The starting design was a 124-residue nanobody with no reliably predicted way of sitting on its target, the holo-[acyl-carrier-protein] synthase of Alicyclobacillus. Every structure and every verdict on binding here came from computation, not experiment.

Target sequence: MILGVGTDIVETKRIRAAIERRGQAFFDKVLGPSERQTALGYGAARQIEYVAGRFAAKEALAKAIGCGLGNLAMRHVDIILVSGQGLQIRAQAPSALADLPASDRVHVSISHEKSIAFATAIWERR

Starting nanobody: DVQLVESGGGLVQPGGSLRLSCAASGFTISSKTTGWFRQAPGKEREFIGAIRKGESKAYYAVSEKGRFTISRDNSKNTLYLQMNSLRPEDTAVYYCAAATYRSHLQFPFFYDYWGQGTLVTVSS

Folding the sequences together gives this model.
């Protein structure tokens, strides 16, 4: 049973500007530990694209579960590409995602275009 | 140069009211999204509300309980925060901020310009 759906769009130039203003502090705010490790391996252009997608996905997730982004606690959420399984979501306290019942699943999908990142999130109960 | 200067902070008793001002220079205040944030000691910067560029209606954080009102006077190029029924937990540094965009208003990292902040202390 689908309990919620969320979407978000963000322009990559806004992410670039935020990175230029805040540097590493911006990555530490938006990305979880595994995502930060992945981003370290990218050049600047790919980092911007990567963070834009993860920001959009986390905003979409917060909308889907209705918790607000503060309660999502972005730095405690990893969205990881797993071969054969697609994007997988891992969350630690104090993220609201870590508190979801075992019966619940969240799903996220990310699309990119040159100037934007778009994400959709679904919250379901089985 | 784009500048934002907050004023009106101070010491106030619980239940009191305070009006903060944010004077903008270097841009027409209605041409940018402008809003208020606050930061209590040891906490992250918290969104209060904003007026989107080109609009007159304020949008407030979901957690806002109706004690605060944001308004803008275009003739004075000034943004206001009216705070009523103040409580000790409202003690914080209050910041005015401006952004070029109309979306994702709650995120401090999307605001391009910031004032220096004005301290509000609510003490019993």
């Amino acid at each position: 049973m689908i309990l919620g759906v969320g979407t978000d769009i963000v322009e990559t130039k806004r992410i670039r500007a935020a990175i230029e203003r805040r540097g590493q502090a911006f990555f530490d705010k938006v990305l979880g530990p595994s995502e930060r490790q992945t981003a370290l391996g990218y050049g600047a252009a790919r980092q911007i694209e990567y963070v834009a997608g993860r920001f959009a996905a986390k905003e979409a997730l917060a909308k889907a579960i209705g918790c607000g982004l503060g309660n999502l606690a972005m730095r405690h959420v990893d969205i990881i590409l797993v071969s054969g399984q697609g994007l997988q979501i891992r969350a630690q306290a104090p993220s609201a995602l870590a508190d979801l019942p075992a019966s619940d699943r969240v799903h996220v999908s990310i699309s990119h275009e040159k100037s934007i990142a778009f994400a959709t999130a679904i919250w379901e109960r089985r | 140069d784009v500048q934002l200067v907050e004023s009106g902070g101070g010491l106030v008793q619980p239940g009191g009211s305070l009006r903060l001002s944010c004077a903008a220079s270097g841009f027409t205040i209605s041409s940018k999204t402008t809003g208020w944030f606050r930061q209590a000691p040891g906490k992250e910067r918290e969104f209060i509300g904003a007026i989107r560029k080109g609009e007159s209606k304020a949008y407030y954080a979901v957690s806002e309980k109706g004690r605060f009102t944001i308004s803008r006077d275009n003739s004075k190029n000034t943004l206001y925060l009216q705070m009523n029924s103040l409580r000790p937990e409202d003690t914080a540094v209050y910041y005015c901020a401006a952004a070029t965009y109309r979306s994702h208003l709650q995120f401090p990292f999307f605001y391009d310009y910031w004032g220096q902040g004005t301290l509000v202390t609510v003490s019993s």

Residues are numbered sequentially along each chain, not by an antibody scheme. Each candidate was made from the current lead, the best design up to that point, and compared with it.

The first candidate, Q106Y in the binder's CDR3 loop, was predicted to be neutral. Neither the glutamine nor the larger, aromatic tyrosine gave a dependable placement on the target, so there were no contacts to compare. The starting design remained the lead.

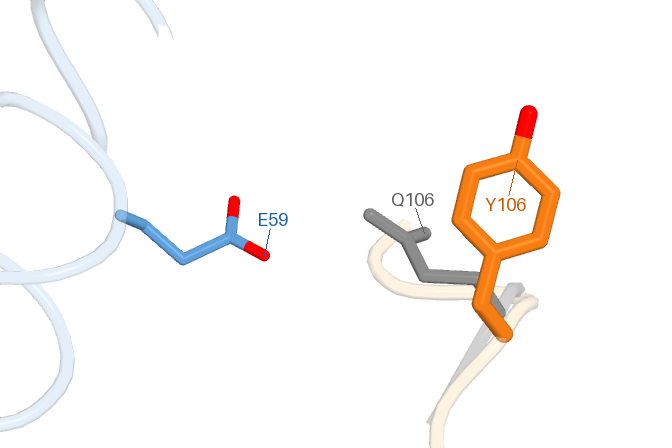
Q106Y is shown with target E59, with the old side chain gray, the new one orange and target residues blue, as in all the close-ups. Each close-up shows one of several predicted models, with close polar atoms joined by dashes; the text follows the consensus of the predictions, so the two can differ.

Y101N, also in CDR3, ranked higher and became the current lead. The nanobody now took a defined position, with its new asparagine resting against R14 on a target helix. Because the tyrosine version had no trustworthy pose, the contacts could not show why the smaller residue helped.

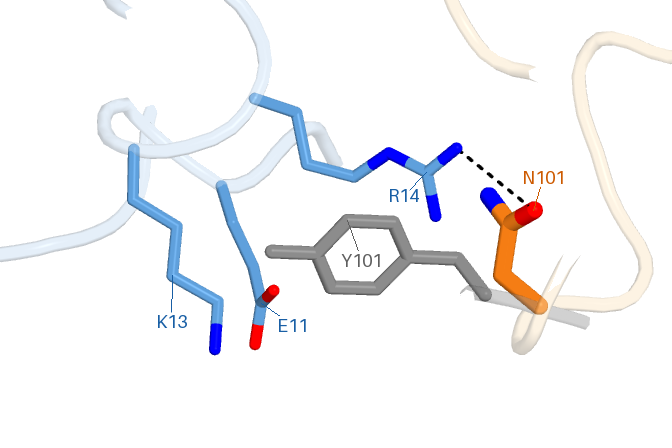
Y101N is shown with target E11, K13 and R14.

F107Y in CDR3 was predicted to be beneficial and was carried forward. The phenylalanine had lain against target F55 and M74. Tyrosine kept both, extended its packing to target E59 and L69, and hydrogen-bonded to E59. A ring tipped with a hydroxyl plausibly suited this hydrophobic patch with an acid at its edge. Elsewhere, binder N101 gained a hydrogen bond to target E11, and binder D112 a salt bridge to target R21.

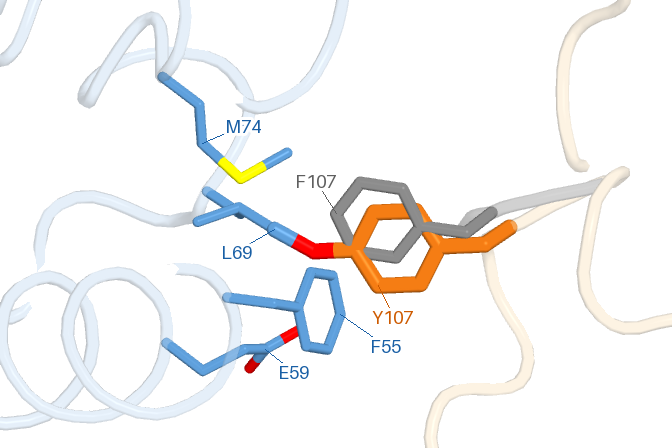
F107Y is shown with target F55, E59, L69 and M74.

N101D ranked about level with the current lead and was not kept. Aspartate stayed against target R14 and formed a salt bridge with it, but the asparagine's hydrogen bond to target E11 gave way to a close approach of negative charges. The attraction and repulsion may have cancelled.

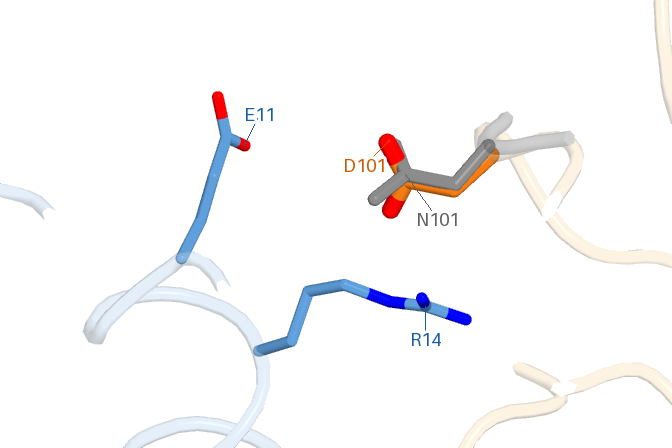
N101D is shown with target E11 and R14.

The predicted effect of N101Q was neutral, and asparagine stayed. Glutamine, one methylene longer, still leaned on target R14 and hydrogen-bonded to it in place of E11. Binder T100 also gained a hydrogen bond to R14, while binder S103 lost its backbone and side-chain bonds to that arginine. The polar network seemed to have been rearranged without net gain.

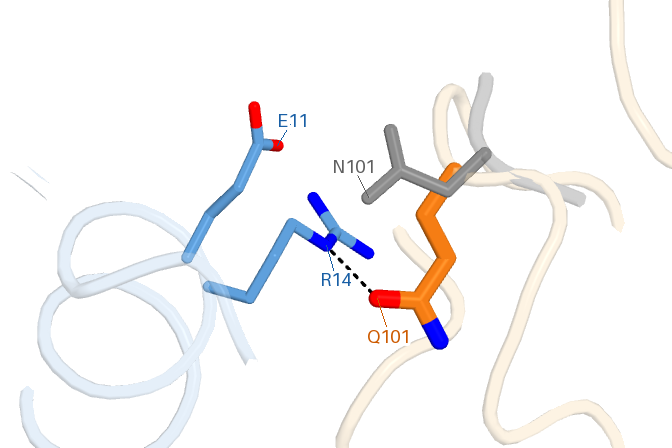
N101Q is shown with target E11 and R14.

H104W in CDR3 was predicted to be strongly deleterious and was dropped. The histidine had hydrogen-bonded to target D8 while nestling against D8 and V10 on a strand and the helical residues F55 and E59. With tryptophan, the nanobody could no longer be placed reliably. The larger ring system probably could not reproduce the histidine's fit and polar contact.

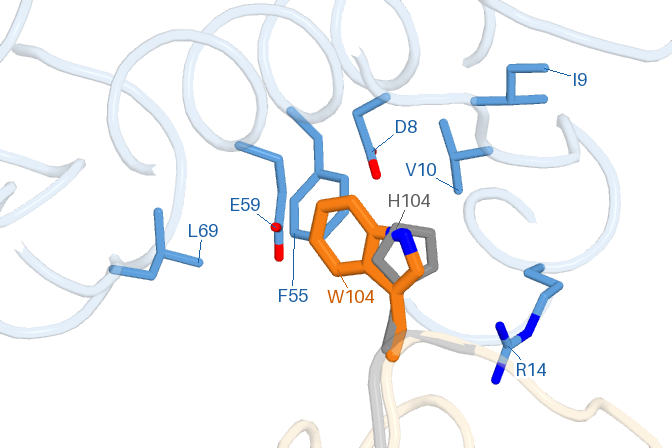
H104W, laid onto the earlier design's pose, is shown with target D8, I9, V10, R14, F55, E59 and L69.

The Y107R candidate ranked far lower, so tyrosine was retained. Arginine might in principle have paired with target E59, but the model yielded no dependable complex. A flexible, charged chain was presumably a poor substitute for a ring that had both bonded to E59 and covered the target's nonpolar F55, L69 and M74.

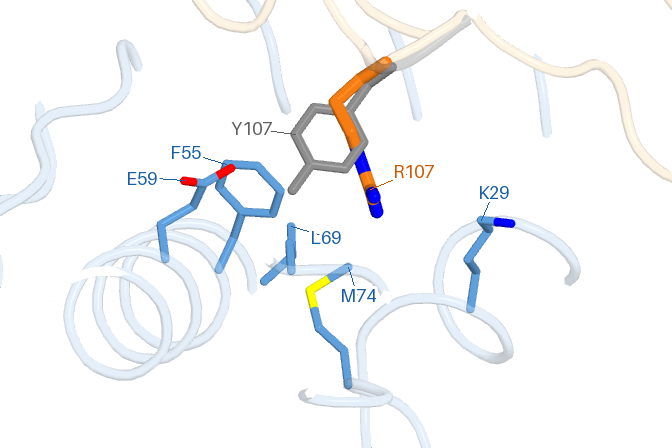
Y107R, laid onto the earlier design's pose, is shown with target K29, F55, E59, L69 and M74.

K57T, in CDR2, was predicted to be neutral and was left behind. Neither lysine nor threonine touched the target consistently, which likely explains why removing the charge mattered little. Binder F109 picked up a contact with target K29, without a change in rank.

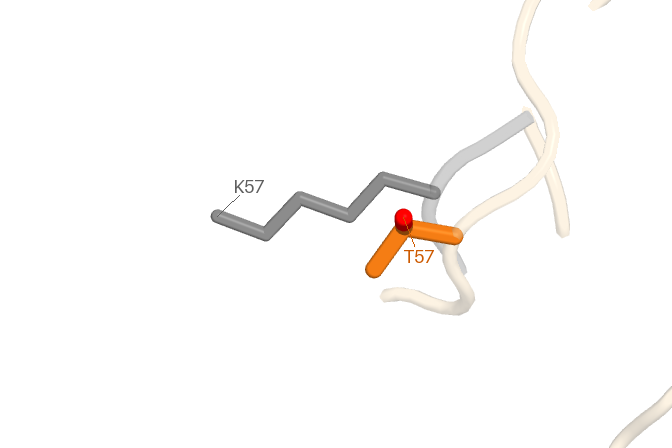
K57T is shown with no target residue close enough to be drawn.

With F110Y in CDR3, the nanobody was predicted to bind worse, and the lead was unchanged. Phenylalanine had pressed against target R14, I15, A18 and F55. Tyrosine kept R14 and F55 and made a backbone hydrogen bond to R14, but left I15 and A18 as the pose shifted. Binder N101 lost its hold on target E11 and R14, and binder S103 its backbone bond to R14.

New contacts did not compensate: binder E44 formed a salt bridge with target R22, and binder V62 and F109 met target L69 and R14, respectively. The hydroxyl that helped at position 107 may have been unwelcome beside the nonpolar I15 and A18.

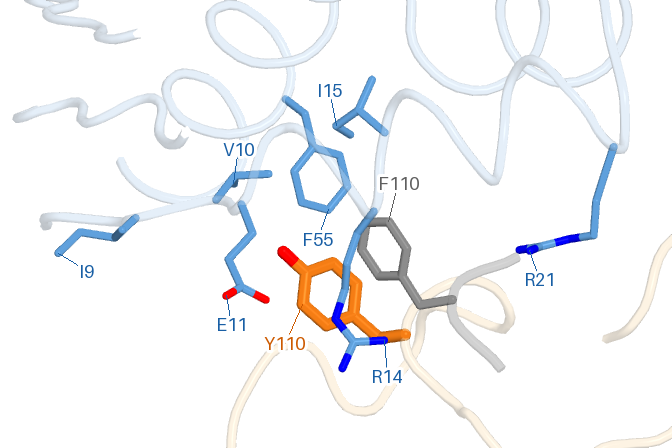
F110Y is shown with target I9, V10, E11, R14, I15, R21 and F55.

H104V had a strongly negative predicted effect and was discarded. No reliable pose remained. Valine is short, branched and unable to hydrogen-bond through its side chain, so it probably could neither engage target D8 nor span V10, F55 and E59 as histidine had. Excess bulk was evidently not the only way to upset this position.

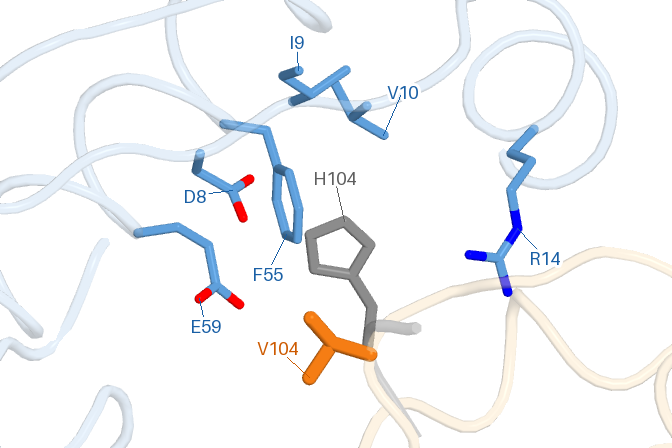
H104V, laid onto the earlier design's pose, is shown with target D8, I9, V10, R14, F55 and E59.

S103R in CDR3 left the ranking about where it was, and serine was kept. The side-chain hydrogen bond to target R14 disappeared, while the backbone one survived. This suggested that the serine hydroxyl was dispensable and that the position had room for a much longer residue.

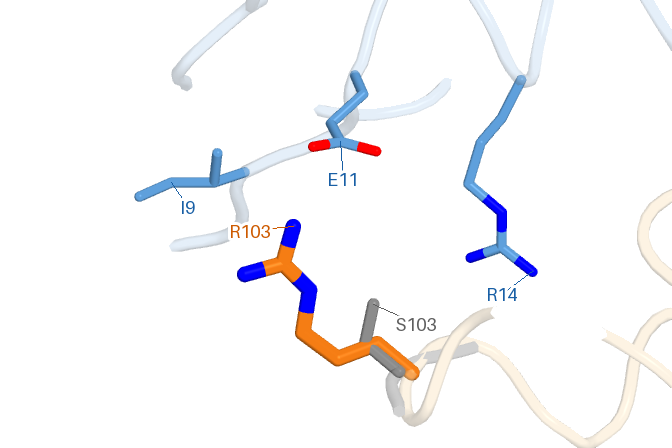
S103R is shown with target I9, E11 and R14.

P108D in CDR3 had a positive predicted effect and joined the lead. Proline had made no lasting contact, whereas aspartate formed salt bridges with the target's helical residues R22 and K29. Matching this basic patch was the likely benefit, though removing proline may also have relaxed the loop.

Binder H104 gained a hydrogen bond to target R14, and binder F109 came against target K29. In exchange, the binder's framework residue E44 lost its salt bridge to K29, and its R45 ended up near the similarly charged target R22.

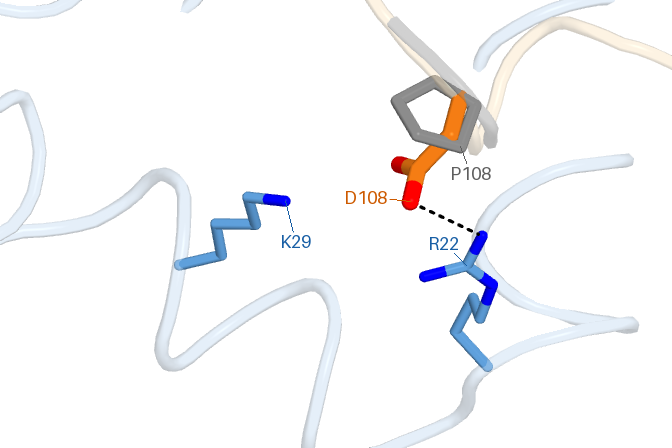
P108D is shown with target R22 and K29.

N101Y, which restored the starting residue, was predicted to be neutral and was not adopted. Asparagine in this lead hydrogen-bonded to target E11 and R14 and rested on R14. Tyrosine bonded to target E11 and K13 and lay against E11 and R14. Asparagine's earlier advantage had gone, perhaps because Y107 and D108 now helped hold the loop in place.

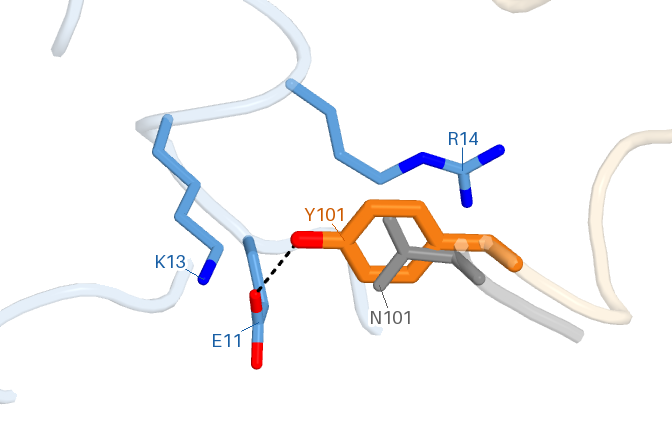
N101Y is shown with target E11, K13 and R14.

N101S ranked alongside the current lead without replacing it. The smaller serine preserved both the packing and the hydrogen bond with target R14 but gave up the bond to target E11, which therefore appeared to contribute little in this setting.

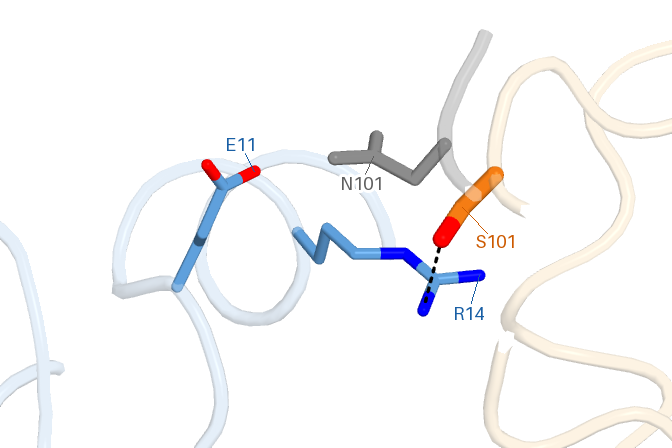
N101S is shown with target E11 and R14.

The H104F candidate was predicted to bind far worse and was rejected. Phenylalanine sat against the same target residues as histidine, namely D8, V10, F55 and E59, but could not hydrogen-bond to D8 or R14. The losses spread: binder N101 no longer bonded to target E11 or R14, and binder S103 lost its backbone bond to R14. Filling the site with a ring was apparently not enough, and histidine's nitrogens may have organized the surrounding polar network.

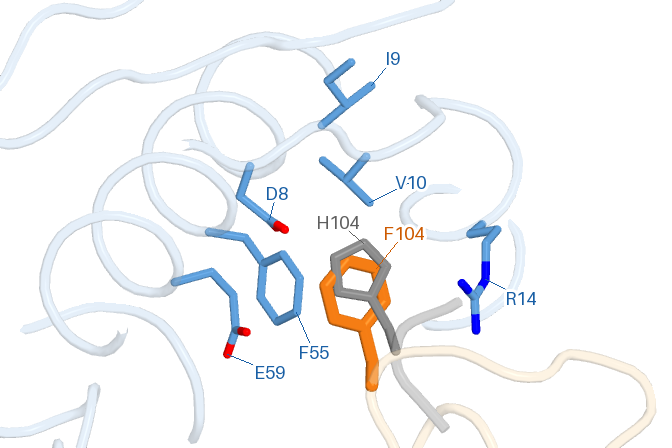
H104F is shown with target D8, I9, V10, R14, F55 and E59.

A99M, near the start of CDR3, ranked higher and was carried forward. Alanine had no persistent contact with the target, and methionine only grazed target R14. So light a touch did not explain the improvement.

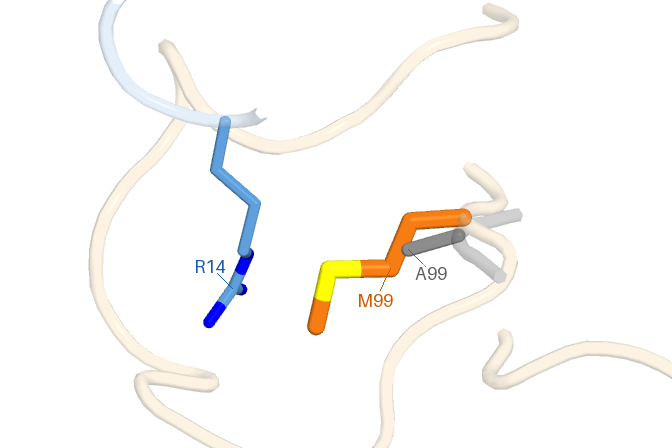
A99M is shown with target R14.

N101Y, tried on the lead that now carried M99, had a neutral predicted effect, so asparagine remained. Both residues hydrogen-bonded to target E11 and rested against target R14. The ring's additional packing against E11 brought no evident advantage.

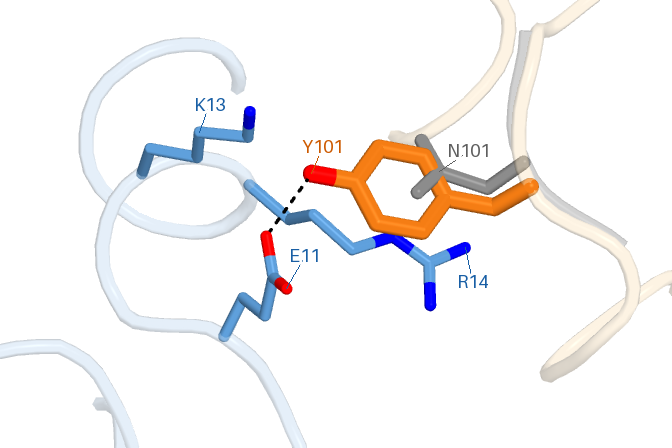
N101Y is shown with target E11, K13 and R14.

H104N was predicted to be deleterious and was not kept. Asparagine held on to the hydrogen bond with target R14 and the contact with F55, but lost the bond to D8 and the packing against D8, V10 and E59. Binder F47 gained a contact with target L69. The penalty was milder than for tryptophan, valine or phenylalanine, possibly because the amide supplied part of histidine's polar chemistry.

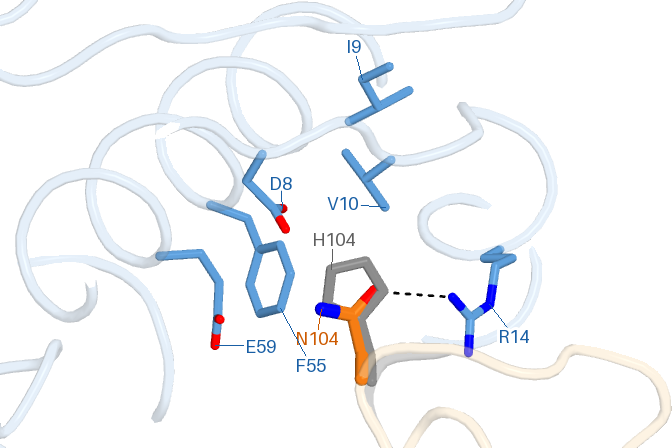
H104N is shown with target D8, I9, V10, R14, F55 and E59.

The best design overall carried A99M/Y101N/F107Y/P108D. It ranked far higher than the starting nanobody, and its interface was predicted with confidence.

Final nanobody: DVQLVESGGGLVQPGGSLRLSCAASGFTISSKTTGWFRQAPGKEREFIGAIRKGESKAYYAVSEKGRFTISRDNSKNTLYLQMNSLRPEDTAVYYCAAMTNRSHLQYDFFYDYWGQGTLVTVSS

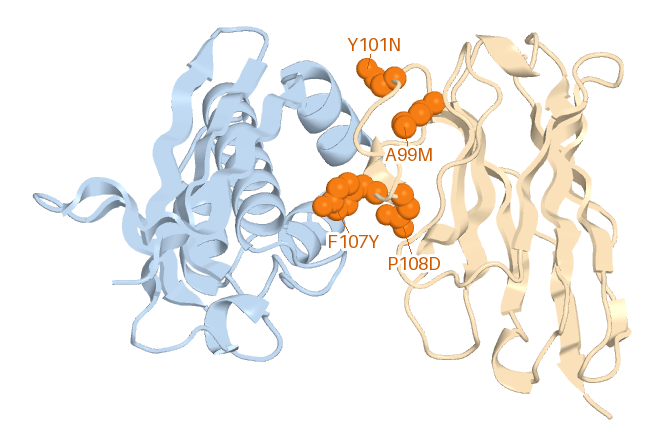
The whole final complex is shown with the target pale blue, the binder pale orange and the side chains that differ from the start as orange spheres.

For this target, the predictions favored a CDR3 that gathered rings around target F55 and matched the charges bordering them. Binder position 104 called for histidine, which combined close packing with hydrogen bonds to target D8 and R14. Position 107 did best with tyrosine, covering target F55, L69 and M74 while bonding to E59. Position 110 preferred phenylalanine, against target R14, I15 and F55, and position 108 favored aspartate, facing target R22 and K29. Methionine was preferred to alanine at 99, for reasons the contacts left open.

Other binder residues contributed contacts but were never varied. F109 lay across target A18, R22, F26, K29, V30 and F55 and made a backbone hydrogen bond to R21, while D112 and E44 formed salt bridges with target R21 and R75, respectively. Once the pose was established, binder positions 57, 101 and 103 tolerated the substitutions tried. The predictions argued against replacing H104, especially with a bulky or nonpolar residue, against trading the ring at 107 for arginine, and against adding a hydroxyl at 110.